Designing a minibinder against a rhodanese domain-containing protein

How can a small protein grip a surface that mixes oily side chains, exposed backbone and charges? It must cover the nonpolar parts while leaving polar groups with partners or access to water. That is the problem posed by this rhodanese domain-containing protein from Streptosporangiales.

Target sequence: MTPGQARAVAEEFFNGVRPLTQALEVVVYGFKDGYVAWGREPGPEDPFTPPDIAGSGCIVIDGATGAIAIRPLLSPETVAAQWPG

Starting binder, 93 residues: SMKEYMKQIYRARMEMLLSSVEEKDKKELMKFFDDVLEDPDKKIEKFKKRLEEILSKYKNVDIKEFKPLLESLKKKFESGNYSFLFPFANLNQ

In silico complex, binder last:
């Protein structure tokens, strides 16, 4: 699986359910076995916005199979280091 | 197949939305959602009713967050064309 394919999957996962005006910024982190991806609000318009962690997780996309797993929203380095968990 | 991979994406999204629901209720809803993925046109409204019934017990789960996912699922399966998302023949070998 390429980074472009992983981004397309993550875009569908996080933004497929959202109108373009409410799209999250999808961030993708590559590591040796795949990709960690999550969605975040595009730069805060209001500094009182709660952290991205509340009510969300991240996904890991297996680079060999394309399988999608849900993980807690932690640093991508941490999520990757614990993979496959 | 691309259709099966799209089902995996929506299944994973539903599972994330249910992350704070107790395991018993989550299992029931995910089992029902698997049926919805096989026949959305016939099953989606019954699923929404059951979802509302179960989630009424939870203060921390907002039913409104599920609506966009269900609407998107209906639209995607009506189009029947998944090939523009990405080539994934290698993902299902």
């Amino acid at each position: 699986m390429t980074p472009g394919q992983a981004r397309a999957v993550a875009e569908e996962f996080f933004n497929g359910v959202r109108p373009l005006t409410q799209a999250l910024e999808v961030v993708v982190y590559g590591f040796k076995d795949g990709y960690v991806a999550w969605g975040r609000e595009p730069g805060p318009e209001d500094p009182f916005t709660p952290p991205d962690i509340a009510g969300s997780g991240c996904i890991v996309i297996d680079g060999a199979t394309g399988a999608i797993a849900i993980r807690p929203l932690l640093s991508p380095e941490t999520v990757a280091a614990q993979w496959p968990g | 197949s691309m259709k099966e991979y799209m089902k995996q994406i929506y299944r994973a999204r539903m599972e994330m939305l249910l992350s704070s629901v107790e395991e018993k209720d989550k299992k029931e809803l995910m089992k029902f959602f698997d049926d919805v993925l096989e026949d959305p046109d016939k099953k989606i409204e019954k699923f929404k009713k059951r979802l509302e019934e179960i989630l009424s017990k939870y203060k921390n789960v907002d039913i409104k967050e599920f609506k966009p996912l269900l609407e998107s699922l209906k639209k995607k399966f009506e189009s029947g064309n998944y090939s523009f998302l990405f080539p994934f023949a290698n993902l299902n070998q």

All structures and effects here come from computed comparisons of interfaces, not from measurement. Each candidate is compared with the parent sequence, the best design so far. Mutations are in the binder, and target residues are labelled as such.

1. Does I9F reduce predicted binding to the target? Result: No, it increases it. In the first helix, I9 lies against target V9, E12, F13 and I68. Phenylalanine keeps the last three, and binder M16 gains target F14, although binder Y10 loses its hydrogen bond to target E12. The larger ring may cover this mostly nonpolar patch better. I9F is carried forward.

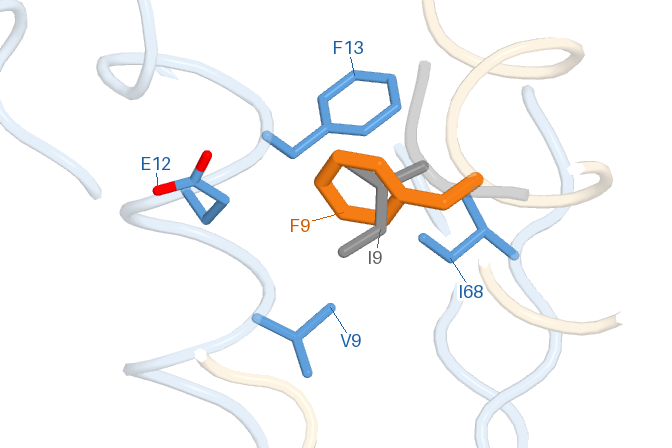
I9F, with the old side chain gray, the new one orange, and target V9, E12, F13 and I68 blue. Here and below, any dashes link polar atoms that lie close in one sampled model; some don't hold up in repeat predictions, and the text doesn't count them.

2. Is the M16I variant's predicted binding stronger or weaker? Result: Much weaker. M16, further along the first helix, reaches target F13, F14, G57, C58 and I70. With isoleucine, no reliable complex emerges. A shorter side chain that branches near the backbone probably fits this spot poorly.

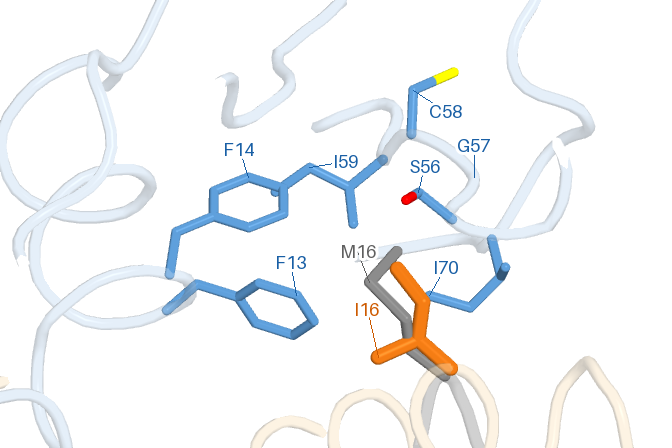
M16I beside target F13, F14, G57, C58 and I70.

3. Does combining Q8E, A12R, M16P and D39N gain or lose predicted affinity? Result: It loses a great deal. No dependable binding arrangement remains. Arginine brings bulk and charge to where A12 meets target F13 and I68, and proline may distort the helix, but no single mutation can be blamed.

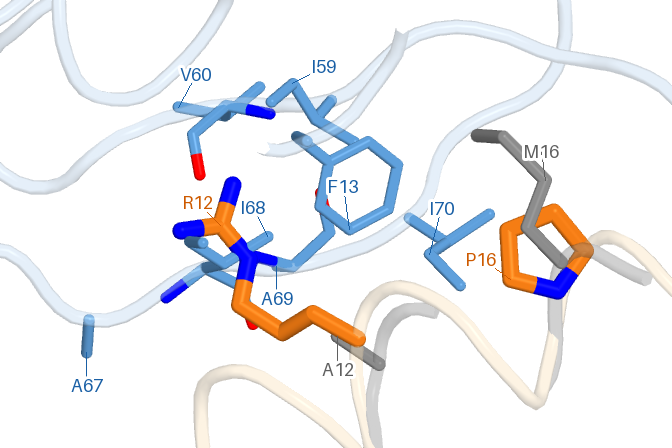
M16P and A12R laid onto the parent's pose, near target F13, I68 and I70.

4. Is Q8I predicted to make a tighter or a looser binder? Result: Looser. Q8, in the first helix, rests on target I68 and hydrogen-bonds to its backbone. Isoleucine cannot make that side-chain bond and only grazes target A67 and I68, suggesting that this strand needs a polar partner.

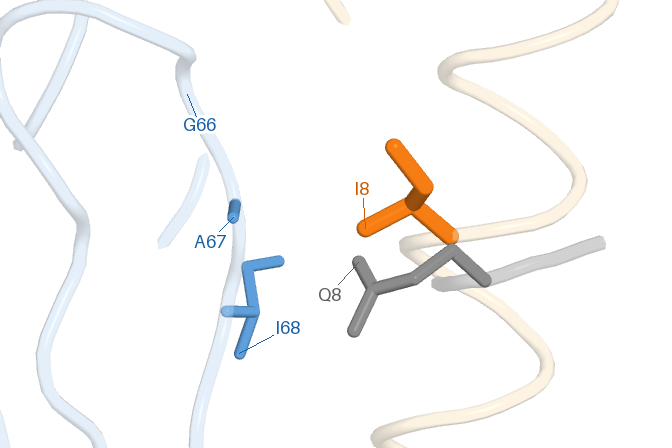
Q8I beside target G66, A67 and I68.

5. Does L85I reduce predicted binding? Result: No, binding holds. L85, in a loop, has no consistent target contact, and isoleucine just brushes target V9. Binder Q8 stops packing against target I68, with little apparent cost. The parent sequence stays.

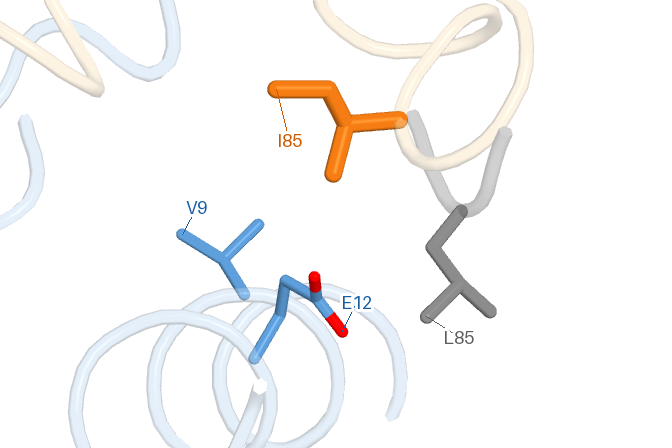
L85I near target V9 and E12.

6. Pick the word for Y5A's predicted binding: stronger or weaker? Result: Weaker, by a wide margin. Y5, early in the first helix, lies against target G66 and hydrogen-bonds to its backbone. Alanine offers neither the ring nor the hydroxyl, and the binder can no longer be placed with confidence.

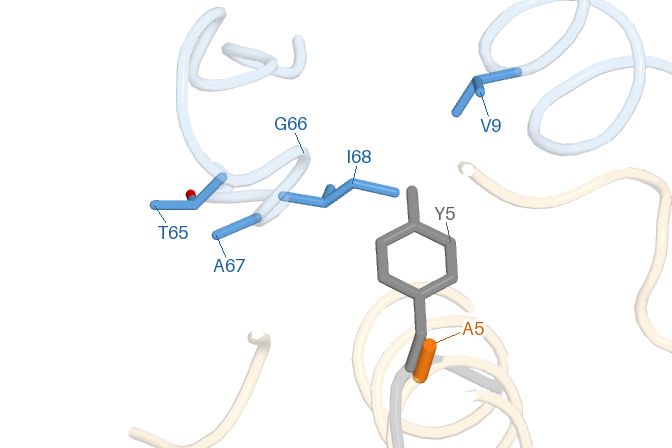
Y5A near target V9, T65, G66 and I68.

7. Does A12I gain or lose predicted affinity? Result: It loses affinity. Isoleucine keeps alanine's contacts with target F13 and I68 and adds target I70. However, binder Q8 loses its packing on target I68, and binder M16 loses target F14. Extra bulk may prop the helix away from the surface.

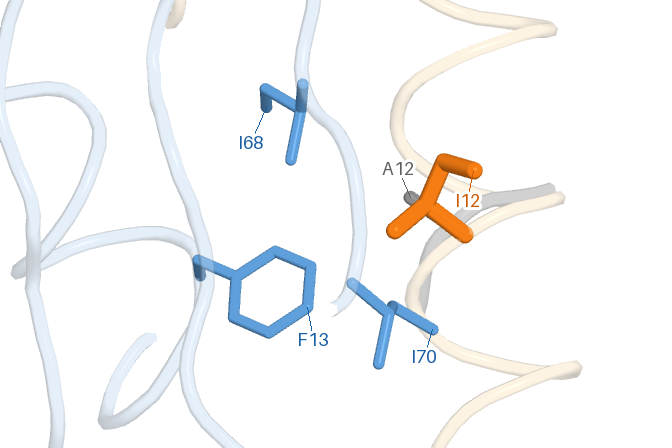
A12I against target F13, I68 and I70.

8. Is Y5H a tighter or a looser binder in the prediction? Result: Looser. Histidine only skims target T65, giving up tyrosine's packing and hydrogen bond at target G66. Though aromatic and polar, it seems too short to do the same job.

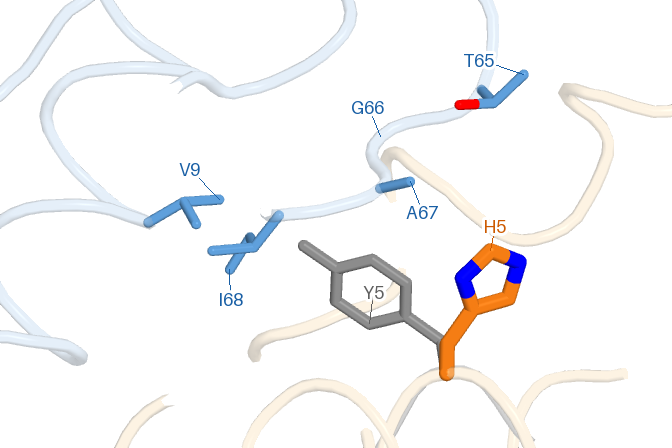
Y5H near target T65, G66 and A67.

9. Does F9K reduce predicted binding? Result: Yes, sharply. F9 contacts target E12, F13 and I68, whereas lysine yields no trustworthy complex. Burying a charge among nonpolar groups probably costs more than pairing with target E12 could repay.

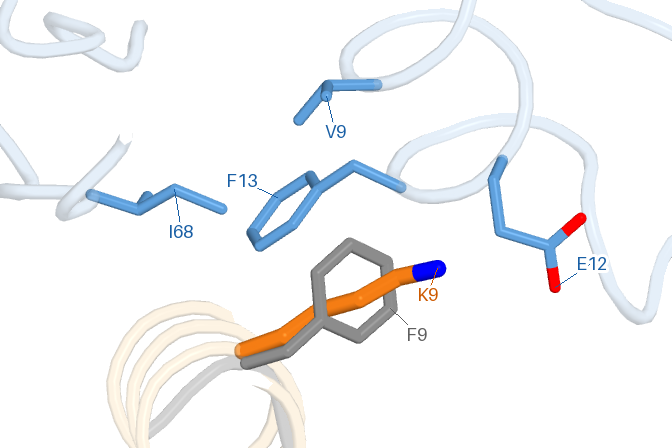
F9K laid onto the parent's pose, beside target V9, E12, F13 and I68.

10. With Y5W, M16R, S19D and S72E together, is predicted binding stronger or weaker? Result: Far weaker. The binder finds no convincing position. The set replaces the tyrosine at target G66, puts a charge in methionine's nonpolar site and alters S19, which hydrogen-bonds to the backbone of target G55. Their separate effects are unknown.

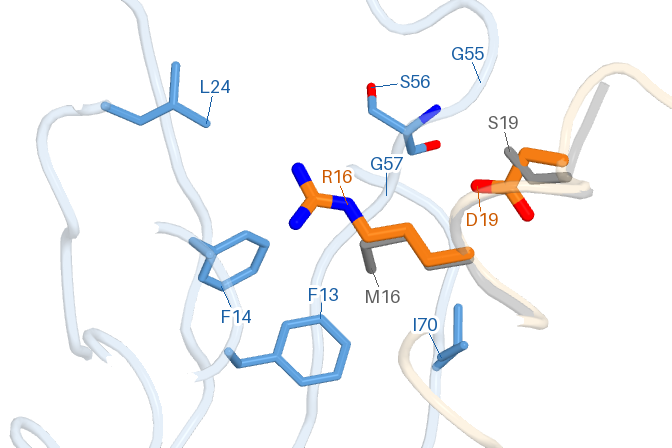
M16R and S19D laid onto the parent's pose, near target F13, F14, G55, G57 and I70.

11. Does S72V gain or lose predicted affinity? Result: It gains affinity. In the fourth helix, S72 makes only glancing contact with target V17. Valine packs against it, and binder L69 regains it too, plausibly forming a small hydrophobic cluster. The gain comes despite binder R13 approaching the like-charged target R18. S72V joins the parent sequence.

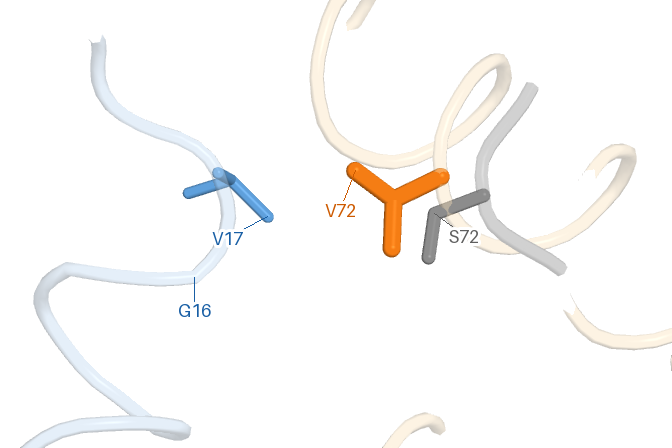
S72V beside target G16 and V17.

12. Is the reversion F9I predicted to bind more tightly or more loosely? Result: More loosely. Both residues touch target V9, E12, F13 and I68 in this background, so the difference may lie with their neighbours. Binder R13 loses a hydrogen bond to the backbone of target F13, and binder Q8 and M16 lose some packing. Gains elsewhere, including binder Y10's bond to target E12, apparently do not compensate.

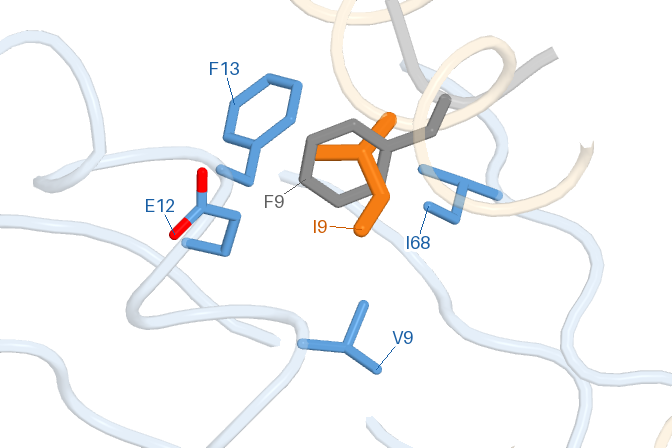
F9I against target V9, E12, F13 and I68.

13. Does combining A12L, M16I, S20F and K43H reduce predicted binding? Result: Yes, severely. No credible complex forms in the model. M16I was already damaging alone, and leucine may crowd alanine's place at target F13 and I68, but the contributions cannot be separated here.

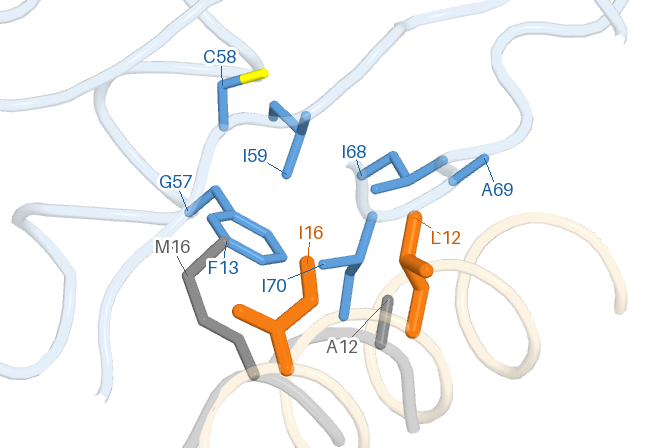
M16I and A12L laid onto the parent's pose, near target F13, G57, I68 and I70.

14. With F9L, E15N, P68L and N92Q, is predicted binding stronger or weaker? Result: Weaker. L9 keeps target E12, F13 and I68 but loses target V9, while N15 still meets target I70. In the fourth helix, proline's packing on target V17 dwindles to light contact with leucine. These losses may outweigh a new salt bridge from binder E65 to target R18, though no mutation is isolated.

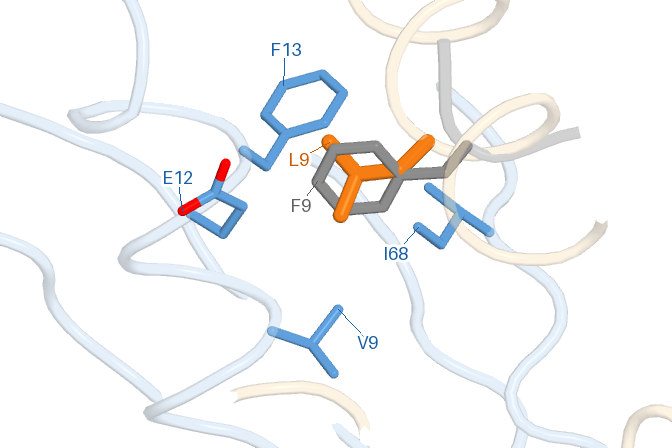
F9L beside target V9, E12, F13 and I68.

15. Does Y5T gain or lose predicted affinity? Result: It loses heavily. The binder's placement becomes uncertain. Threonine has a hydroxyl, but probably holds it too near the helix to reach the backbone of target G66 as tyrosine does.

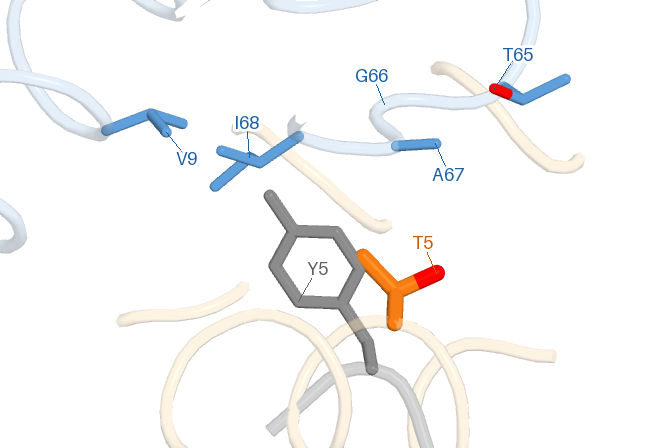
Y5T near target V9, T65, G66 and I68.

16. Do F9L, L17M, F86H and F88K together give a tighter or a looser predicted binder? Result: Tighter. The binder shifts, with L9 retaining target V9, E12, F13 and I68. In the terminal loop, H86 gains target A8, and K88 meets target A23 in place of phenylalanine's contacts with target M1, Q5 and V9. M17 has no consistent contact. Binder Y10 now hydrogen-bonds to target E12, while binder Q8, E15 and M16 lose some packing. F9L also appeared in candidate 14, so its value may depend on context. All four mutations are carried forward, with none credited alone.

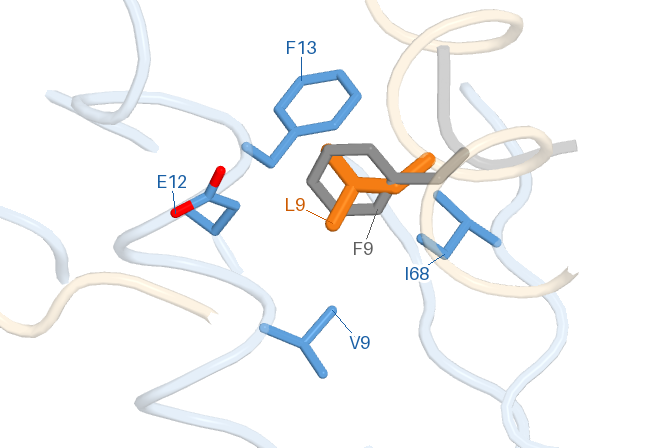
F9L among target V9, E12, F13 and I68.

17. Does M16F reduce predicted binding? Result: No, binding holds. Phenylalanine keeps methionine's contacts with target F13, G57 and I70 and adds target F14, without a clear benefit. The site seems to accept a long or aromatic nonpolar group. The parent sequence keeps M16.

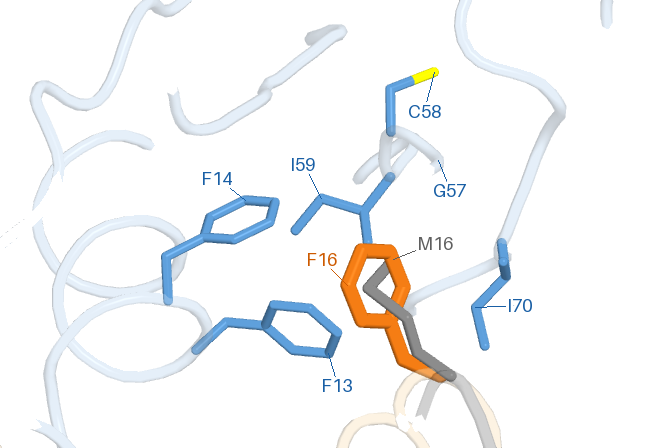
M16F beside target F13, F14, G57 and I70.

The best design is candidate 16, with a confidently modelled interface and far stronger predicted binding than the start. Its net mutations are I9L, L17M, S72V, F86H and F88K.

Final sequence: SMKEYMKQLYRARMEMMLSSVEEKDKKELMKFFDDVLEDPDKKIEKFKKRLEEILSKYKNVDIKEFKPLLEVLKKKFESGNYSFLHPKANLNQ

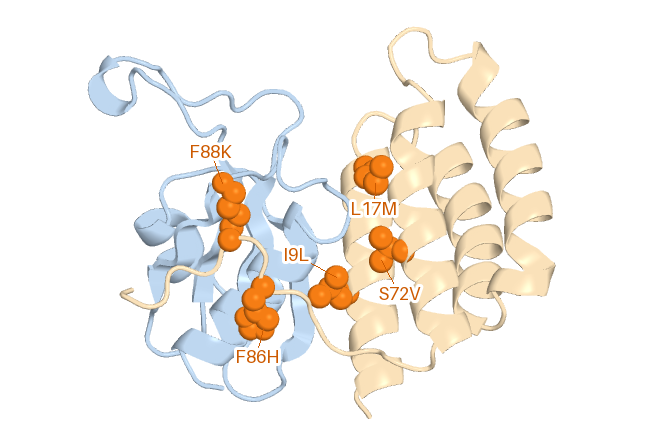
The final complex, with the target pale blue, the binder pale orange, and side chains that differ from the start as orange spheres.

What does this target want? The predictions favor a binder helix laid across target V9, F13, I68 and I70. Binder position 9 needs a nonpolar side chain: phenylalanine outdoes isoleucine, and leucine serves in the final combination. Position 12 does better with alanine than isoleucine, and position 16 suits methionine or phenylalanine. Binder Y5 and Q8 supply hydrogen bonds to the backbone of target G66 and I68.

Around this core, the predictions favor nonpolar cover for target V17. Valine at binder position 72 helped when introduced, although binder P68 and L69 carry that contact in the final model. Target E12 finds polar partners in binder Y10, K76 and the backbone of L85. The predictions argue against shortening binder Y5, removing the polar group at 8, placing charge at 9, adding bulk at 12 or using isoleucine at 16.